The target, a putative two-component system histidine-containing phosphotransfer protein from Flavobacteriaceae, offers its antibody a mostly helical surface. Greasy side chains run through the middle, charged and polar ones sit around them, and a short glycine-rich loop lies at one side. Proteins of this family relay phosphoryl groups in bacterial signalling. Both the structures and the verdicts on whether a change strengthens, weakens or preserves binding are computed, not measured.

Target sequence: MEQPNLDYINEIAGGDPTFVDKLLDVVKKELPEEIQLYEKNFNDSAFAKAAENVHKLKHKLGILGLSQGYELAIAYEEELRNGKSTLKKKFDSLLDSCNRFISDL

Starting antibody, heavy and light variable domains: VH: QVHLEESGGGLVKPGGSLRLSCVASGFWDQNSIMSWIRQAPGKGLEWLSYIFTFLSLSSNADSMKGRFTISRDNARSSLYLQVHSLRVEDTAVYYCARPLGDLISINSGFYHWGQGTLVTVSS VL: QSALTQPPSASGTPGQRVTISCSGSSSITDNFPAHWYQQLPGTAPKLLIYSNNNRPSGVPDRFSGSRSGTSASLAISGLRSEDEADYYCAARDSSLEGWVFGTGTKVTVL

In silico complex, binder last:
Amino acid sequence: MEQPNLDYINEIAGGDPTFVDKLLDVVKKELPEEIQLYEKNFNDSAFAKAAENVHKLKHKLGILGLSQGYELAIAYEEELRNGKSTLKKKFDSLLDSCNRFISDL
Amino acid sequence: QVHLEESGGGLVKPGGSLRLSCVASGFWDQNSIMSWIRQAPGKGLEWLSYIFTFLSLSSNADSMKGRFTISRDNARSSLYLQVHSLRVEDTAVYYCARPLGDLISINSGFYHWGQGTLVTVSS
Amino acid sequence: QSALTQPPSASGTPGQRVTISCSGSSSITDNFPAHWYQQLPGTAPKLLIYSNNNRPSGVPDRFSGSRSGTSASLAISGLRSEDEADYYCAARDSSLEGWVFGTGTKVTVL
């Protein structure tokens, strides 16, 4: 089962632990804010805007090493643009896992 | 085919401002670190700033702080450098550049370069 | 911190081997890899060597890079007239949260 991790962040930072910290600080700040905006737009039935939020969240999933989660986000974004949300439960569970991961860092 | 094209240079008086643009094709939906680099006439290369395309993270060289602002517009596949309070010493060709391939590492070399846009600051 | 230092010039005749040094204590000693760029007159720089000793696709194997301690080196074997250009090394500098270019070397083919 795929889990959030720092492998990709370490790759971006090229062995520089100071840069790892900078990347983590940005992700820790942006991810909760982007999740809240996504949830608001979805609950308001603003599905085109929610799809834009999922588009941004996709990149955060990728940065946290979730390649399968990245593909799920691509599919879910397309669903939302077509007025469907069958992947919502799976996507939200993935976001909860990411929130838990970054809060324990 | 990756392509980068800078624009927005020109002749400007000291104290003036310009907005430099870099339009990209062939890669923008991929994660990347974009940079601005300049070269004064007859001088060497000077790195100015970078920005991530997928994070709100950027950095400027100390010499540029307070006068230059890097930004991007992912929908237009574009990178910008807003330059203020221009001085004669800012006369240079300004390049945008990005790393080789899909590997986005802060330690990667600059593989793709535009042809540059000339900024001339003169009374 | 000082820039990456290169000799201002180097020269050779066709077929010779020319080497260019690049040294800078803080940038190179932080284990950051060195890169090399070729700049022909009136053109943008071209990545010649990345991560100390790798060639991008399309760069001839007569260009090679090496690293020893706090120094990096670019070698051009089989020197040709089209190699007459400026050459720059570069590396990341953690204290700047950015990049440092070398002072540049003009290679002349005699």

Numbering runs sequentially along each chain as shown. In the starting model, heavy-chain CDR-H2 covers the greasy centre: F52, L55 and L57 lie among target I12, F19, L23, V26 and I63, while F54 rests on target H59. Beside them, heavy-chain S56 hydrogen-bonds to target E30 through both backbone and side chain. In CDR-H3, heavy-chain I106 pairs backbone to backbone with target I12, and the N107 side chain bonds to the backbone of target G14. The light chain works at the edge, where R92 and E97 form salt bridges with target D16 and K22. This antibody is the first reference.

**Round 1: heavy-chain L57S, light-chain S94T**

The changes are L to S at position 57 of the heavy chain (CDR-H2) and S to T at position 94 of the light chain (CDR-L3). L57 sits against target F19, L23 and V26; S94 has no lasting contact with the target. Carrying both changes, the complex is predicted to be far less stable than the reference, which stays in place. S57 only grazes target K22 and V26, and T94 brushes D16. A likely reason is that a small polar serine cannot fill the greasy space leucine occupied, though the pair was judged together.

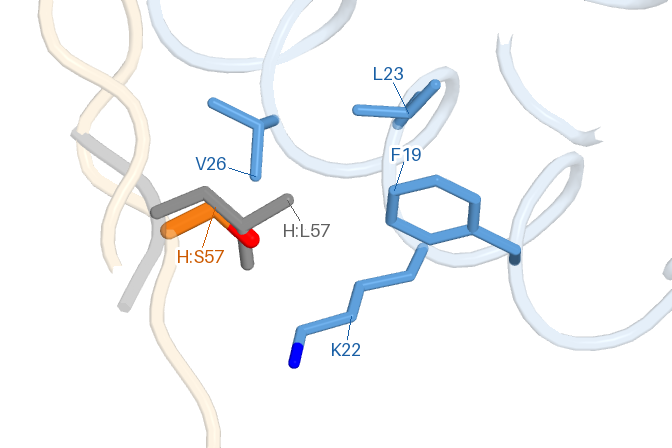
Heavy-chain L57S, with the old side chain in gray, the new one in orange and target residues F19, K22, L23 and V26 in blue. Throughout, dashed lines are the polar contacts of just the one model drawn; the discussion ignores those that don't recur across predictions.

**Round 2: heavy-chain I104L, light-chain S94I**

Here I becomes L at heavy-chain position 104 (CDR-H3), where the isoleucine rests on target I12, and light-chain S94, still without lasting contact, becomes I. What this pair does, basically, is reduce predicted binding, so the reference stands. L104 now makes a backbone hydrogen bond to target Y8 but no longer rests on I12, and I94 merely skims D16. Some contacts appear elsewhere, including heavy-chain N31 against target H59. The lost greasy contact with I12 may matter, but the two changes cannot be separated.

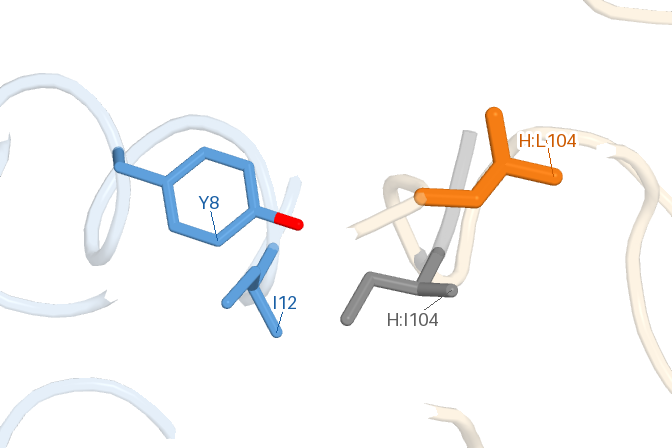
Heavy-chain I104L beside target residues Y8 and I12.

**Round 3: heavy-chain I106L**

One change, I to L at heavy-chain position 106 (CDR-H3). The isoleucine pairs with the backbone of target I12 and lies against A13 and F19. Looking at I106L, the predicted binding verdict is neutral, and the reference is kept. Leucine holds the backbone pairing and the contact with F19, giving up only A13. The two side chains are similar in size and greasiness, which probably explains the even result.

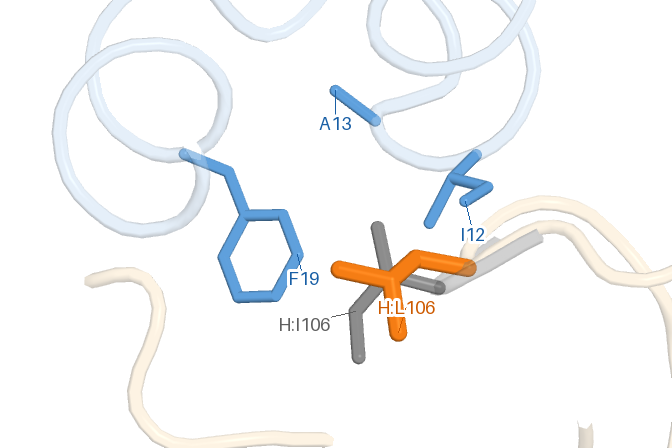
Heavy-chain I106L beside target residues I12, A13 and F19.

**Round 4: heavy-chain S105P, heavy-chain I106G**

Two neighbours in CDR-H3 change together: S to P at position 105, where the serine lightly touches target E11, I12 and G14, and I to G at position 106, with the contacts described in round 3. Carrying both, the complex is predicted to be about as stable as the reference, which remains. Yet G106 only skims target E11, the backbone pairing with I12 is gone, and N107 loses its bond to G14. These losses would suggest a weaker complex; the contacts do not explain why none is predicted.

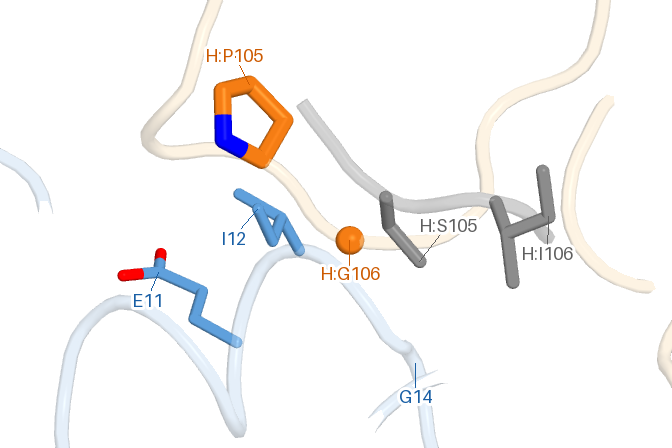
Heavy-chain S105P and I106G near target residues E11, I12 and G14, with the old binder laid onto the new pose.

**Round 5: heavy-chain N31R**

N becomes R at heavy-chain position 31 (CDR-H1), where the asparagine only brushes target Y8 and H59. What N31R does, basically, is boost predicted binding, and the design carrying it becomes the new reference. R31 lies firmly against both Y8 and H59, while heavy-chain L103 gains a backbone hydrogen bond to Y8. Some CDR-H2 and CDR-H3 contacts with F19 and I12 fade. The longer arginine probably pays for this by covering two target rings that asparagine hardly reaches.

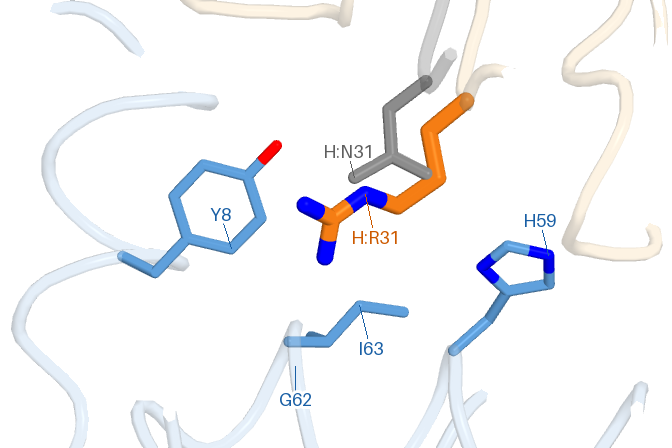
Heavy-chain N31R beside target residues Y8, H59, G62 and I63.

**Round 6: heavy-chain R31K, heavy-chain S56G**

The new arginine at heavy-chain position 31, resting on target Y8 and H59, becomes K, and S56 in CDR-H2, bonded to target E30 through backbone and side chain, becomes G. Looking at this pair, the predicted binding verdict is unfavorable, and the reference stays. K31 keeps Y8 but not H59; G56 keeps only its backbone bond to E30. Glycine has no side chain to offer E30, and lysine covers less of the surface than arginine, so either change could contribute.

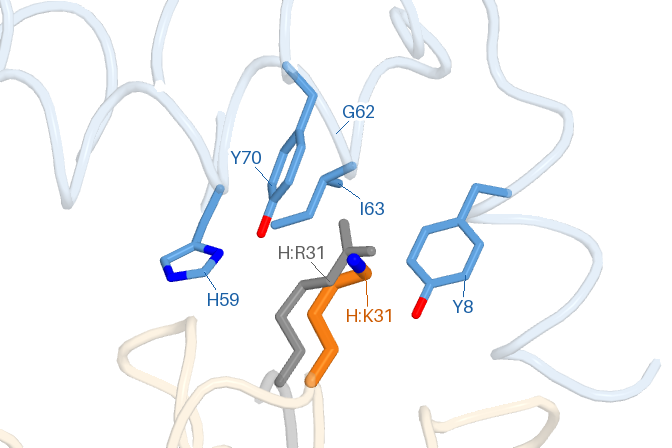
Heavy-chain R31K beside target residues Y8, H59, G62, I63 and Y70.

**Round 7: heavy-chain D29E**

D becomes E at heavy-chain position 29 (CDR-H1), where the aspartate just grazes target H59. Carrying D29E, the complex is predicted to be about as stable as the reference, which is retained. E29 has no lasting contact with the target, though light-chain R92 regains a salt bridge with target D16. The charge is unchanged and the position lies at the fringe, so a small effect is unsurprising.

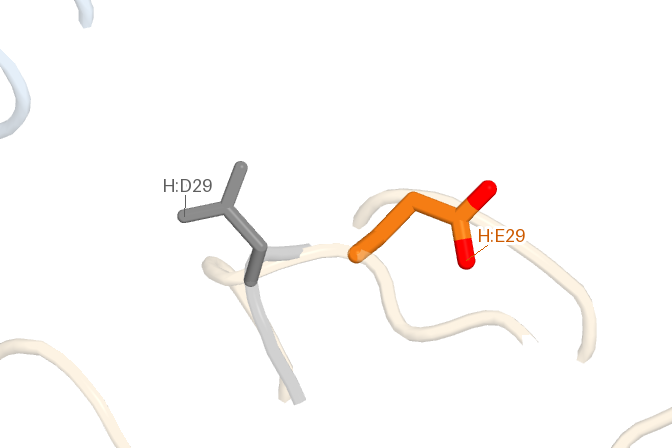
Heavy-chain D29E, with the old binder laid onto the new pose and no target residue close enough to be drawn.

**Round 8: heavy-chain L103F, heavy-chain S105H**

Both changes fall in CDR-H3. L103, which bonds to target Y8 through its backbone and lies against I12, becomes F; S105, in light contact with target E11, I12 and G14, becomes H. What the pair does, basically, is reduce predicted binding, and the reference holds. F103 sits on E11 instead, without the bond to Y8, while H105 touches the same three residues as lightly as before. Two larger rings may crowd this loop, but their shares in the loss are unknown.

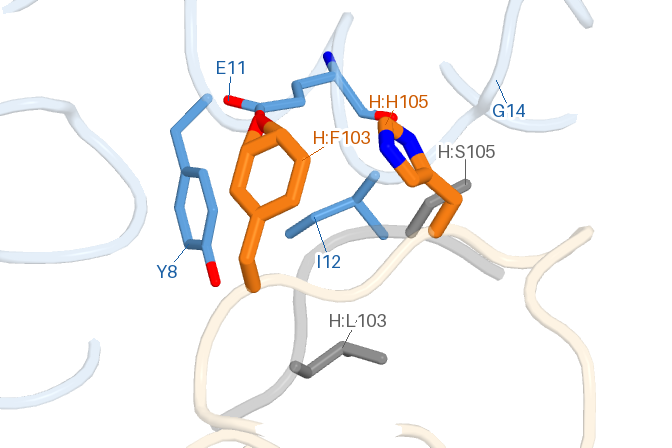
Heavy-chain L103F and S105H beside target residues Y8, E11, I12 and G14.

**Round 9: light-chain S94P**

S becomes P at light-chain position 94 (CDR-L3), where the serine faintly touches target D16. Looking at S94P, the predicted binding verdict is neutral, and the reference continues. P94 touches D16 just as faintly, and light-chain R92 forms a salt bridge with the same aspartate. With so little contact before or after, the position itself probably has little to lose.

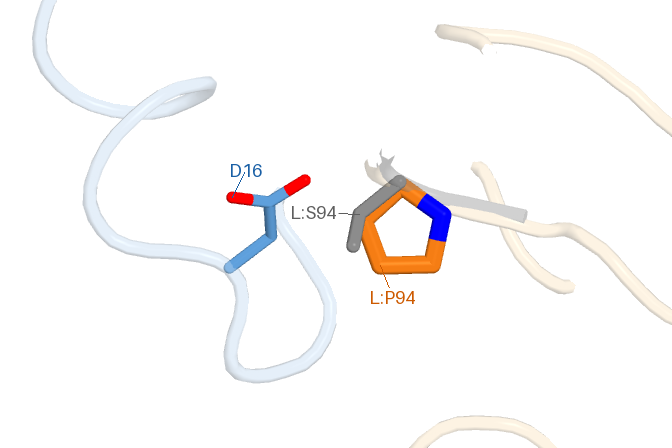
Light-chain S94P beside target residue D16.

**Round 10: heavy-chain L57F, heavy-chain I104T**

L becomes F at heavy-chain position 57, where the leucine lies against target F19 and V26, and I becomes T at position 104, where the isoleucine lightly touches E11 and I12. Carrying both, the complex is predicted to be less stable than the reference, which stays. F57 rests on F19 and K22 but leaves V26; T104 has the same light contacts as before. The R31 side chain even gains a bond to the backbone of target G62. Phenylalanine's bulk may suit the spot less well than leucine, but the pairing leaves this open.

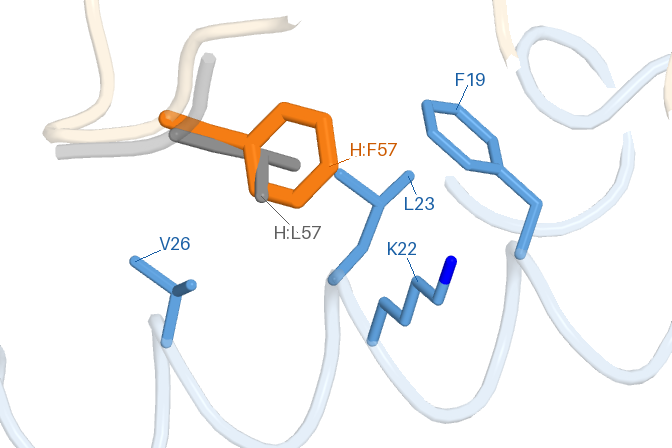
Heavy-chain L57F beside target residues F19, K22, L23 and V26.

**Round 11: heavy-chain L103P, light-chain R92W**

L becomes P at heavy-chain position 103, where the leucine's backbone bonds to target Y8 and its side chain lies against I12. R becomes W at light-chain position 92 (CDR-L3), where the arginine only skims target D16 and F19. What the pair does, basically, is boost predicted binding, and this design becomes the new reference. P103 rests on Y8 and E11, while W92 hydrogen-bonds to D16 and lies against F19. Tryptophan's large aromatic surface plausibly suits F19, but neither change can claim the gain alone.

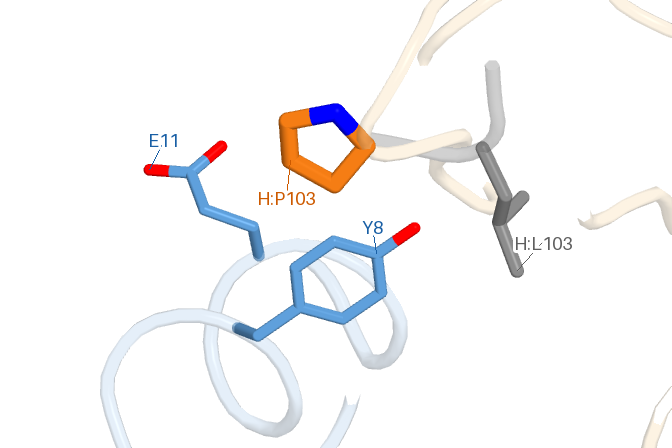
Heavy-chain L103P beside target residues Y8 and E11, with the old binder laid onto the new pose.

**Round 12: heavy-chain Q30E**

Q becomes E at heavy-chain position 30 (CDR-H1), where the glutamine has no lasting contact with the target. Looking at Q30E, the predicted binding verdict is neutral, and the reference is unchanged. E30 of the heavy chain does form a hydrogen bond to target H55. A single polar bond at the rim, perhaps offset by the cost of drying out a charged group, may add little.

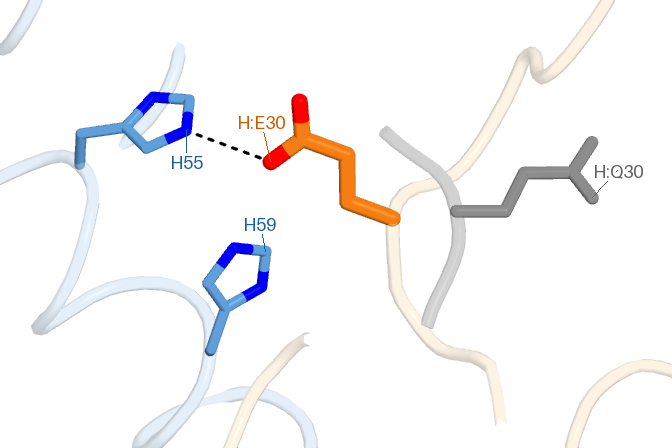
Heavy-chain Q30E beside target residues H55 and H59.

**Round 13: heavy-chain D29Y, heavy-chain L55S**

D becomes Y at heavy-chain position 29, which has no lasting contact with the target, and L becomes S at position 55 (CDR-H2), where the leucine lies against target V26, K60 and I63. Carrying both, the complex is predicted to be far less stable than the reference, which is kept. The modelled placement is too uncertain to read new contacts from. Swapping a buried greasy side chain for a small polar one is a plausible cause, though D29Y may share in it.

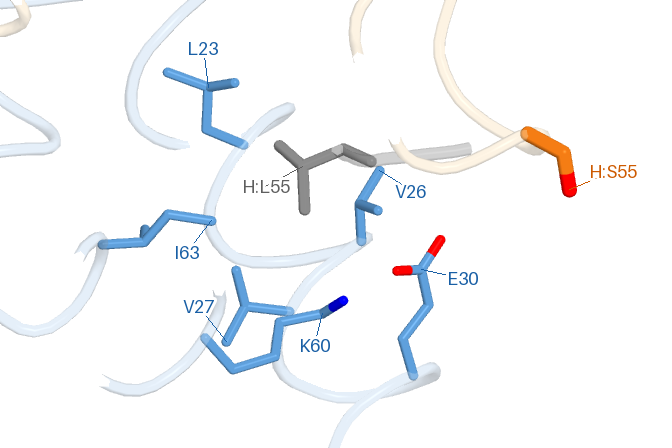
Heavy-chain L55S, laid onto the reference's pose, near target residues L23, V26, V27, E30, K60 and I63.

**Round 14: heavy-chain L55I**

The same heavy-chain leucine, with the same contacts at target V26, K60 and I63, now becomes I. What L55I does, basically, is leave predicted binding about as it was, and the reference stands. I55 keeps V26 and K60 but lets go of I63. Isoleucine is as greasy as leucine and about the same size, which probably preserves most of what the position provides.

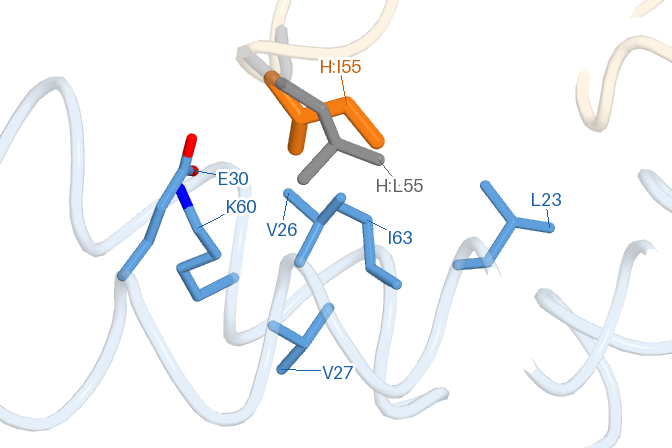
Heavy-chain L55I beside target residues L23, V26, V27, E30, K60 and I63.

**Round 15: heavy-chain F52W**

F becomes W at heavy-chain position 52 (CDR-H2), where the phenylalanine reaches target I12, F19 and L23. Looking at F52W, the predicted binding verdict is unfavorable, and the reference is not replaced. W52 keeps only I12. Around it, heavy-chain F54 leaves I12, D102 loses its hydrogen bond to Y8, and light-chain E97 leaves F19. The larger ring system probably does not fit where phenylalanine did.

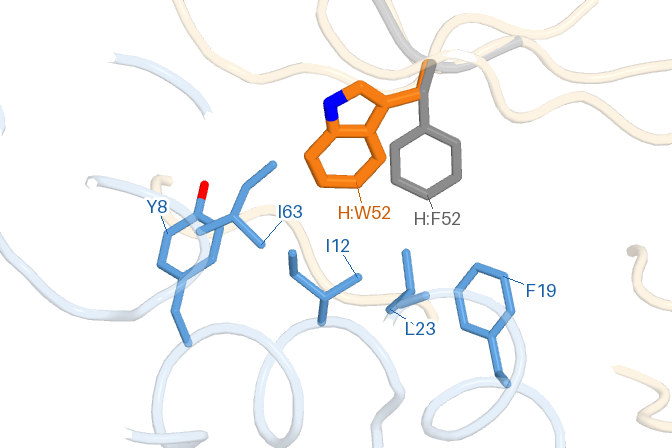
Heavy-chain F52W beside target residues Y8, I12, F19, L23 and I63.

**The best design and what the target wants**

The best design is the one from round 11, which joins heavy-chain N31R and L103P with light-chain R92W. It is predicted to bind far better than the starting antibody.

Best design, heavy and light variable domains: VH: QVHLEESGGGLVKPGGSLRLSCVASGFWDQRSIMSWIRQAPGKGLEWLSYIFTFLSLSSNADSMKGRFTISRDNARSSLYLQVHSLRVEDTAVYYCARPLGDPISINSGFYHWGQGTLVTVSS VL: QSALTQPPSASGTPGQRVTISCSGSSSITDNFPAHWYQQLPGTAPKLLIYSNNNRPSGVPDRFSGSRSGTSASLAISGLRSEDEADYYCAAWDSSLEGWVFGTGTKVTVL

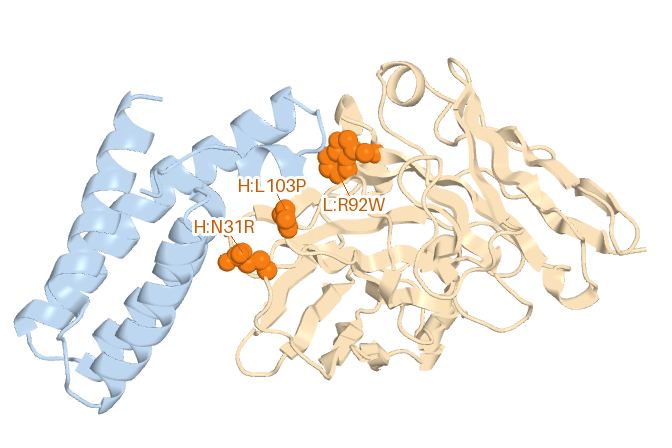
The whole complex, with the target in pale blue, the binder in pale orange and the side chains that differ from the start as orange spheres.

The predictions favor a greasy heavy-chain CDR-H2 over the target's helical centre. Position 52 wants phenylalanine, since tryptophan alone costs binding. Position 55 accepts leucine or isoleucine, while serine there is part of a severe loss. Position 57 looks best as leucine: serine and phenylalanine both accompany losses, though each came with a second change.

At the rim, arginine at heavy-chain position 31 is the clearest single gain, reaching target Y8 and H59. Lysine there, and glycine in place of S56 beside target E30, belong to one losing pair, so keeping both R31 and S56 is the cautious choice. Proline at heavy-chain 103 and tryptophan at light-chain 92 are favored as a pair. Light-chain E97, in its salt bridge with target K22, is untested but worth keeping.

Heavy-chain position 106 is more forgiving than its contacts suggest: leucine is neutral, and so is glycine alongside S105P. Heavy-chain D29E and Q30E and light-chain S94P also change little. What to avoid, above all, is a small polar residue where CDR-H2 meets the greasy centre, and extra bulk where a side chain already fits.